# Shaping a minibinder for a Mucorales thioredoxin domain

A methionine, just past the cysteine pair typical of thioredoxins, lies at the heart of this binding site, with prolines and lysines nearby. The target is a thioredoxin domain-containing protein from Mucorales, and the binder is a helical miniprotein of 65 residues.

Target sequence: MNSLRISAKALPLRSLTARSFHTTQPWMKTVEISGKEFEKAVLQAEHPVFVDFYAEWCGPCKMLAPVLSKAVDAHPELTLYKVNVDDNMEISQKYNIASLPTVTAFHNGKVVDQFVGMINKAQIQTFVDAHAKRAD

Starting binder: GLSLKEKLLIIMVKFAEKEFKNKPIPDKIKKDFYMMIEFIKELDDDDIEDYIKIFIYWKELMKKQ

Predicted complex (target, then binder):
Amino acid sequence: MNSLRISAKALPLRSLTARSFHTTQPWMKTVEISGKEFEKAVLQAEHPVFVDFYAEWCGPCKMLAPVLSKAVDAHPELTLYKVNVDDNMEISQKYNIASLPTVTAFHNGKVVDQFVGMINKAQIQTFVDAHAKRAD
Amino acid sequence: GLSLKEKLLIIMVKFAEKEFKNKPIPDKIKKDFYMMIEFIKELDDDDIEDYIKIFIYWKELMKKQ
Repeated sequence: MNSLRISAKALPLRSLTARSFHTTQPWMKTVEISGKEFEKAVLQAEHPVFVDFYAEWCGPCKMLAPVLSKAVDAHPELTLYKVNVDDNMEISQKYNIASLPTVTAFHNGKVVDQFVGMINKAQIQTFVDAHAKRAD
Repeated sequence: GLSLKEKLLIIMVKFAEKEFKNKPIPDKIKKDFYMMIEFIKELDDDDIEDYIKIFIYWKELMKKQ
């Protein structure tokens, strides 16, 4: 109902159901992936890839994400993906994700580093920076 | 003038003082909220805009309590 066409003034209700809106910059890529995409995106990558394992109910996960994303974005050779553990239980079990947040670094198909739980900005930056030099 | 970080922290503390006394907010949510306050203290002003959005999310979550 109501459409009010309003529409003309505001987003129409019926057409907004799946619309995404972008508030981030186009050159930044914090991309959510699923188990279907994980092999190609993470394991087959030839550069270091960070995976942020999270859930929607996890407050500390929300706190971590912006700082982690900025730290990775400072290194164009690094990639950060997010994996929702509630939607991807097989991957979560395979990598033994028992606590959130968990951030895992992959390089050449293998886990090369990880941290679990909330850490501060300086620790996040140090964790990420350590792998930028390995991207050679 | 107060920095954006200082303004946000003041607003968050006042929000917690009011809401946590007036509503039965789960202990986990309160603990996570105070953890966020401490985490924000260690950030630069460049980081703060994202945390304003996170604070708005927490306000909406707590309205449902």

All structures and changes in binding here are computed from modelled interfaces, not measured. Each step mutates the incumbent, the best design so far.

## Step 1

Problem: Binder W58, in helix 3, only grazes target G59. What does W58->Y do?

Solution: It is predicted to boost binding and is kept. The binder shifts, and Y58 rests against target G59 and M63, while binder I54 leaves target P66. The smaller aromatic ring may fit this surface better.

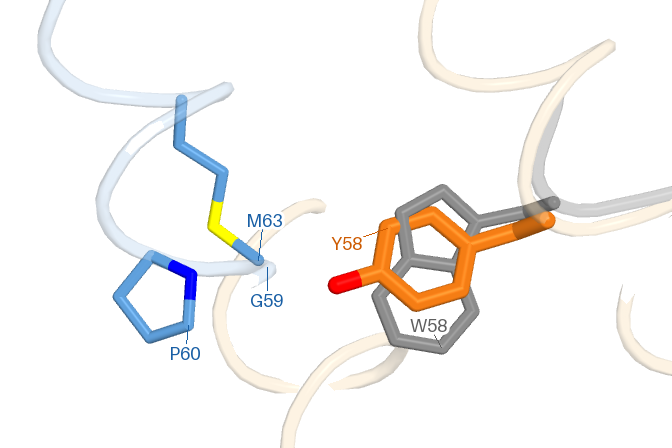
W58->Y near target G59, P60 and M63, with the old side chain gray, the new one orange and target residues blue. The close-ups each come from a single predicted structure, whose polar contacts are dashed; the text follows the consensus of the predictions, so the two can differ.

## Step 2

Problem: Binder loop residue L43 leans on target K121. How does L43->N fare?

Solution: The variant is expected to be a much weaker binder. N43 still touches K121 and hydrogen-bonds to its backbone, but the pose moves and binder Y51 loses its hydrogen bond to target M63. The new bond may come at the expense of helix 3's placement.

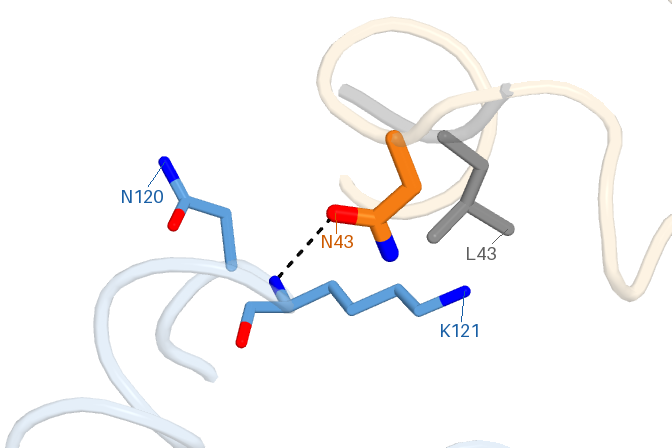
L43->N beside target N120 and K121.

## Step 3

Problem: Binder K14, in helix 1, has no lasting target contact, while Y58 touches target G59 and M63. What follows from K14->R + Y58->I?

Solution: The pair is predicted to diminish binding. R14 stays unengaged and I58 keeps the same partners, but binder D50 slips off target P66. A branched chain may replace the ring poorly, though neither mutation is tested alone.

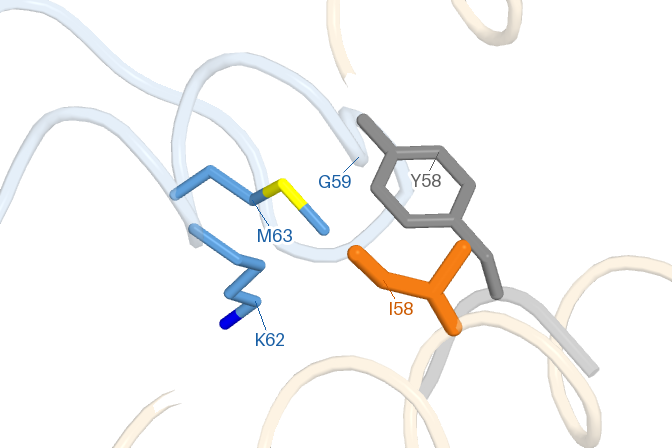
Y58->I with target G59, K62 and M63.

## Step 4

Problem: Binder F39, in helix 2, nestles among target V67, M118, N120 and I124, and binder Y58 meets target G59 and M63. What about F39->V + Y58->K?

Solution: This is predicted to be very harmful. No reliable binding arrangement emerges. Removing both rings probably strips away hydrophobic packing, but their shares cannot be separated.

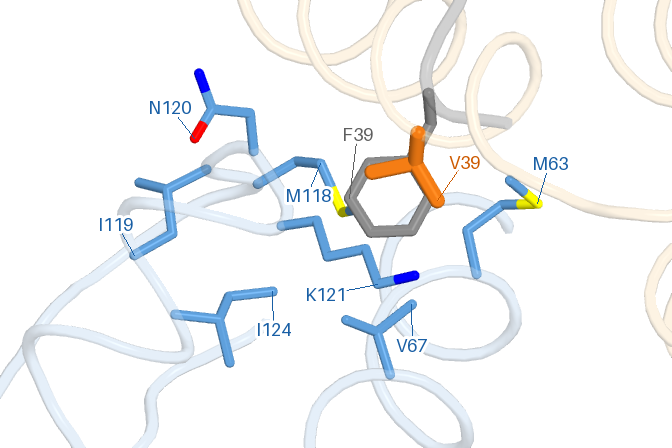
F39->V among target V67, M118, N120 and I124.

## Step 5

Problem: Binder M36, in helix 2, touches target M63, and the backbone of binder D46, in helix 3, hydrogen-bonds to target K70. What comes of M36->A + D46->Q?

Solution: Together they are predicted to diminish binding sharply. A36 still reaches M63, but Q46 only brushes K70. Binder D47 loses its salt bridge to target K121, and binder Y51 leaves target M63. Either mutation could drive the rearrangement.

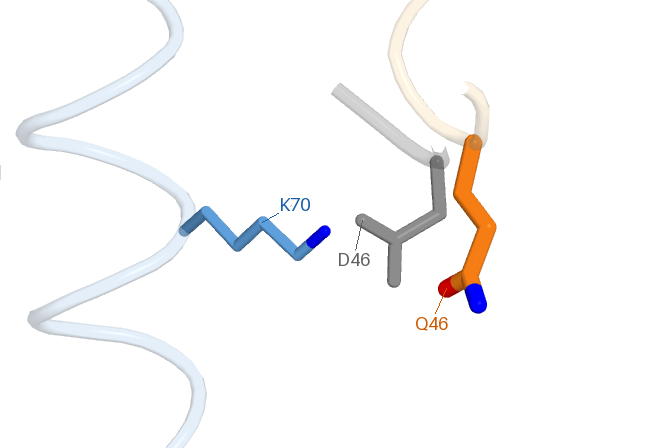
D46->Q beside target K70.

## Step 6

Problem: What does D46->W alone do at the binder position whose backbone bonds to target K70?

Solution: A far weaker binder is expected. W46 hardly meets K70, and the bridge from binder D47 to target K121 breaks again. A short acidic side chain may help position the start of helix 3 near these lysines.

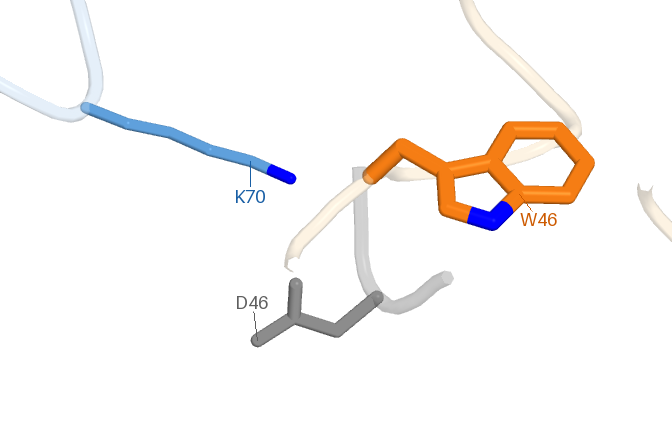
D46->W beside target K70.

## Step 7

Problem: Binder L2, in the opening loop, has no regular partner on the target. What is the effect of L2->Y?

Solution: It is predicted to be harmless but no improvement, so the incumbent stays. Y2 finds no partner either, which probably explains the tolerance.

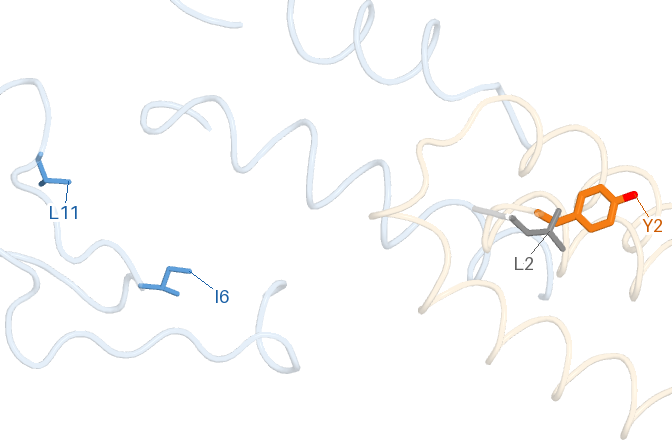
L2->Y with target I6 and L11.

## Step 8

Problem: In the incumbent, I54 of helix 3 lies against target K62 and M63. How does I54->P turn out?

Solution: It is predicted to be very harmful. P54 only skims K62, while binder D50 loses target P66 and binder Y58 loses target M63. Proline lacks the amide hydrogen a helix needs, so it likely distorts this stretch.

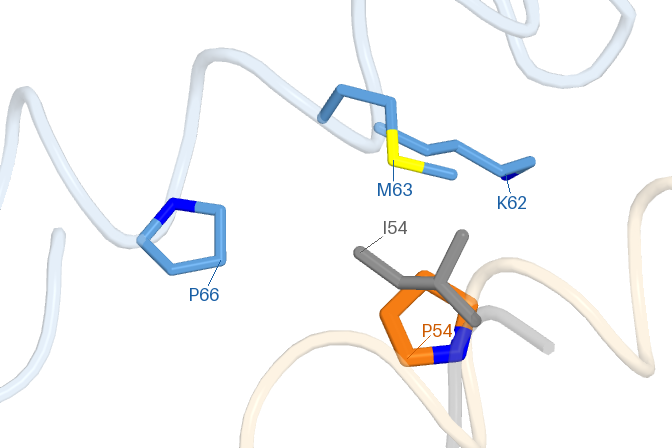
I54->P near target K62, M63 and P66.

## Step 9

Problem: Binder Y51, in helix 3, contacts target M63, P66 and V67 and hydrogen-bonds to the M63 backbone. What happens with Y51->L?

Solution: The result is expected to be a weaker binder. L51 retains M63 and P66 but gives up V67 and the hydrogen bond. Tyrosine's reach and hydroxyl probably add something that hydrophobicity alone cannot.

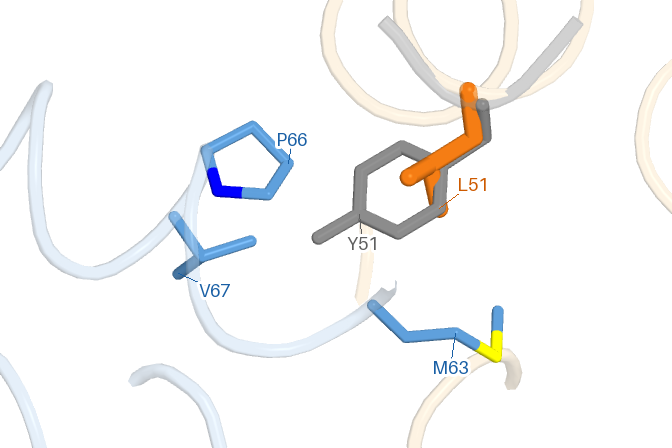
Y51->L with target M63, P66 and V67.

## Step 10

Problem: Binder Y58 sits on target G59 and M63. Where does Y58->R lead?

Solution: It is predicted to diminish binding greatly. R58 forms a salt bridge with target E56 but also presses against the positively charged target K62. Repulsion and lost ring packing plausibly outweigh the new bridge.

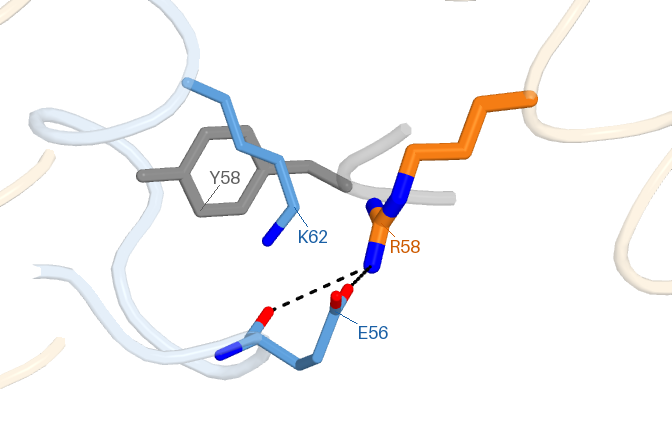
Y58->R near target E56 and K62.

## Step 11

Problem: Binder L4 and E6, in helix 1, make no persistent target contact. What does L4->N + E6->F bring?

Solution: The pair is predicted to leave binding about the same and is not kept. Although the pose moves, neither new residue engages the target, suggesting that this end of the helix contributes little.

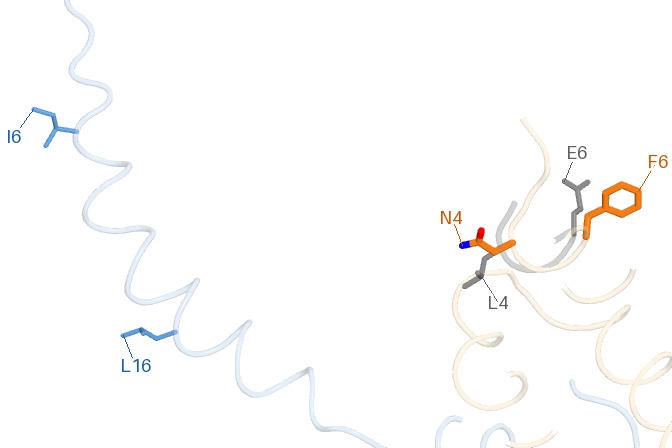
L4->N + E6->F with target I6 and L16.

## Step 12

Problem: Binder E49, in helix 3, also lacks a stable target contact. How does E49->R fare?

Solution: A much weaker binder is expected. R49 gains no partner, yet binder D50 leaves target P66, and binder I54 and Y57 leave target K62. No direct contact explains this shift, though added positive charge may be unwelcome near a lysine-rich site.

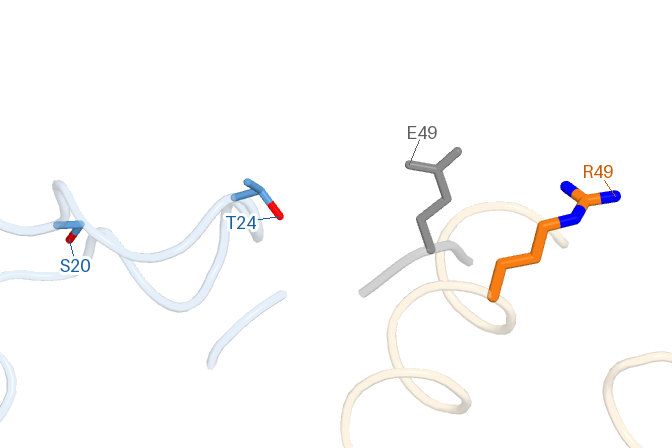
E49->R with target S20 and T24.

## Step 13

Problem: Neither binder F33, in helix 2, nor K53, in helix 3, consistently touches the target. What results from F33->Y + K53->E?

Solution: The pair is predicted to be helpful, and both mutations join the incumbent. The pose adjusts, but neither new residue has a lasting contact to explain the gain. A more negative helix 3 might suit the target's lysines, although Y33 could equally be responsible.

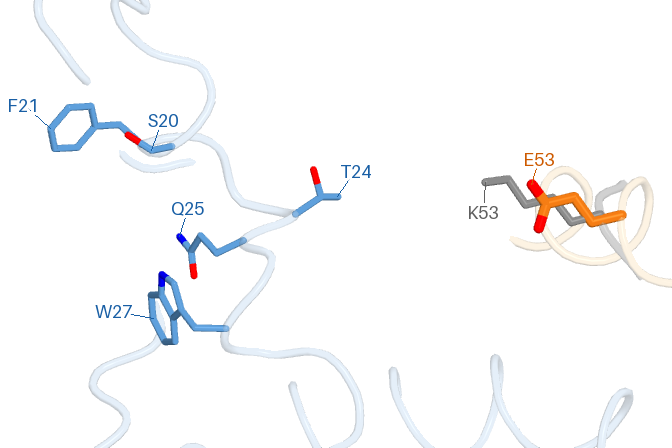
K53->E with target S20, F21, T24, Q25 and W27.

## Step 14

Problem: Binder Y57, in helix 3, rests on target K62. What does Y57->W do?

Solution: This variant is expected to be a stronger binder and becomes the incumbent. The new tryptophan keeps K62 and adds target G59 and the target's own W57, while binder Y58 regains contact with G59. The broader ring likely covers more of this edge of the site.

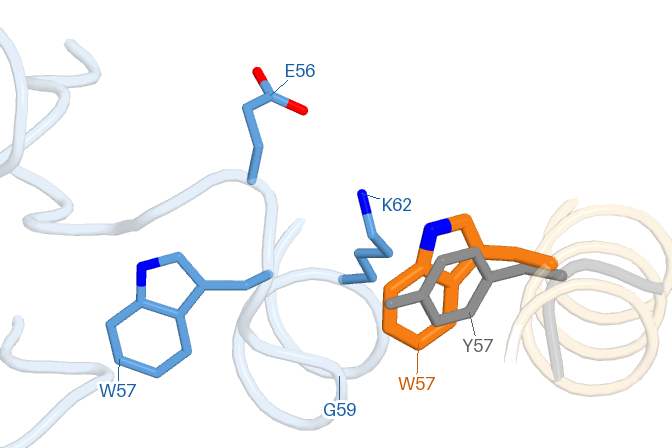
Binder Y57->W with target E56, W57, G59 and K62.

## Step 15

Problem: Binder D46 bonds through its backbone to target K70, while binder Y51 touches target M63 and P66 and bonds to the M63 backbone. What about D46->E + Y51->H?

Solution: The combination is predicted to be very harmful. E46 trades K70 for a salt bridge with target K121, and H51 keeps its hold on M63 but loses P66. Binder W57 also leaves target W57 and G59. The shifted pose seems to cost more than the bridge returns, with neither mutation singled out.

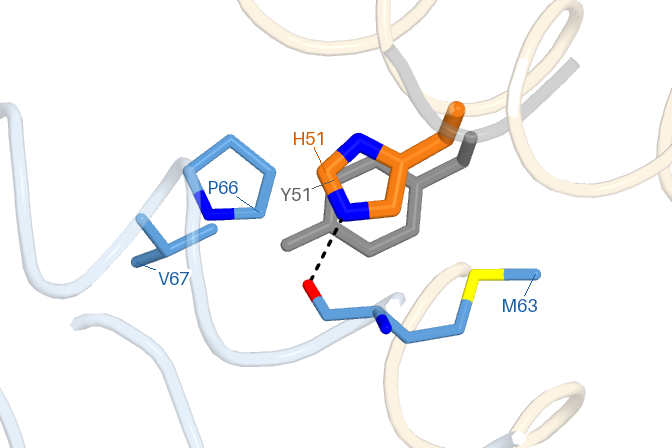
Y51->H near target M63, P66 and V67.

## Step 16

Problem: Binder D50, in helix 3, lies against target P66. How does D50->I turn out?

Solution: It is predicted to diminish binding. I50 still meets P66 and binder I54 gains target M63, but binder L43 loses target K121 and binder D46 loses its bond to target K70. Aspartate's charge may help hold this region near the lysines.

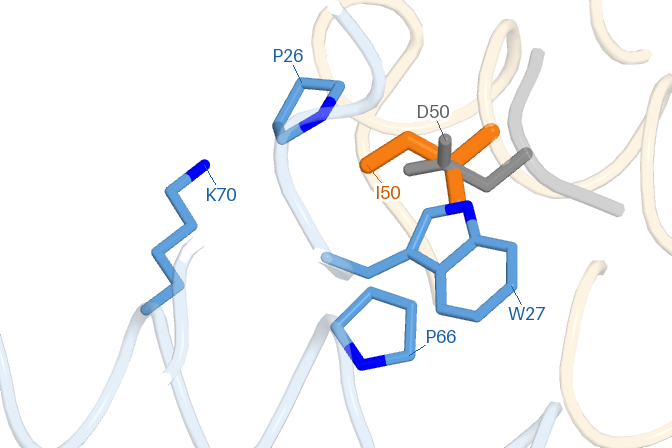
D50->I with target P26, W27, P66 and K70.

## What does this target want from a binder?

The best design carries W58->Y + F33->Y + K53->E + Y57->W and is expected to be a much stronger binder than the starting one.

Final binder: GLSLKEKLLIIMVKFAEKEFKNKPIPDKIKKDYYMMIEFIKELDDDDIEDYIEIFIWYKELMKKQ

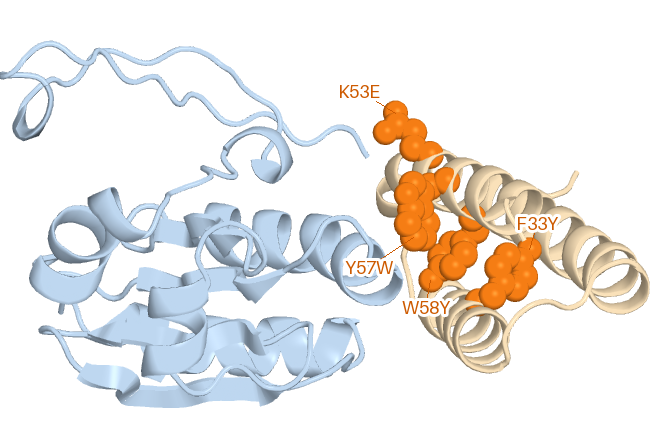
The final complex, with the target pale blue, the binder pale orange and side chains that differ from the start as orange spheres.

The predictions favor a hydrophobic centre rich in aromatic rings. Binder Y51 packs against target M63 and P66 and hydrogen-bonds to the M63 backbone, while binder W57 and Y58 cover the area around target G59. In helix 2, binder M35, M36 and F39 span the patch around target M63, V67 and M118, although none is mutated alone.

Around that centre, the predictions favor leucine at binder position 43, a helix-compatible isoleucine at 54, and an acidic stretch. Binder D44 and D47 supply the salt bridges to target lysines, and binder D46, E49 and D50 are best retained. The models disfavor proline within helix 3, arginine at 49 or 58, and trading the interface rings for smaller aliphatic groups. A new hydrogen bond or salt bridge brings no predicted benefit here when it comes with the loss of established packing.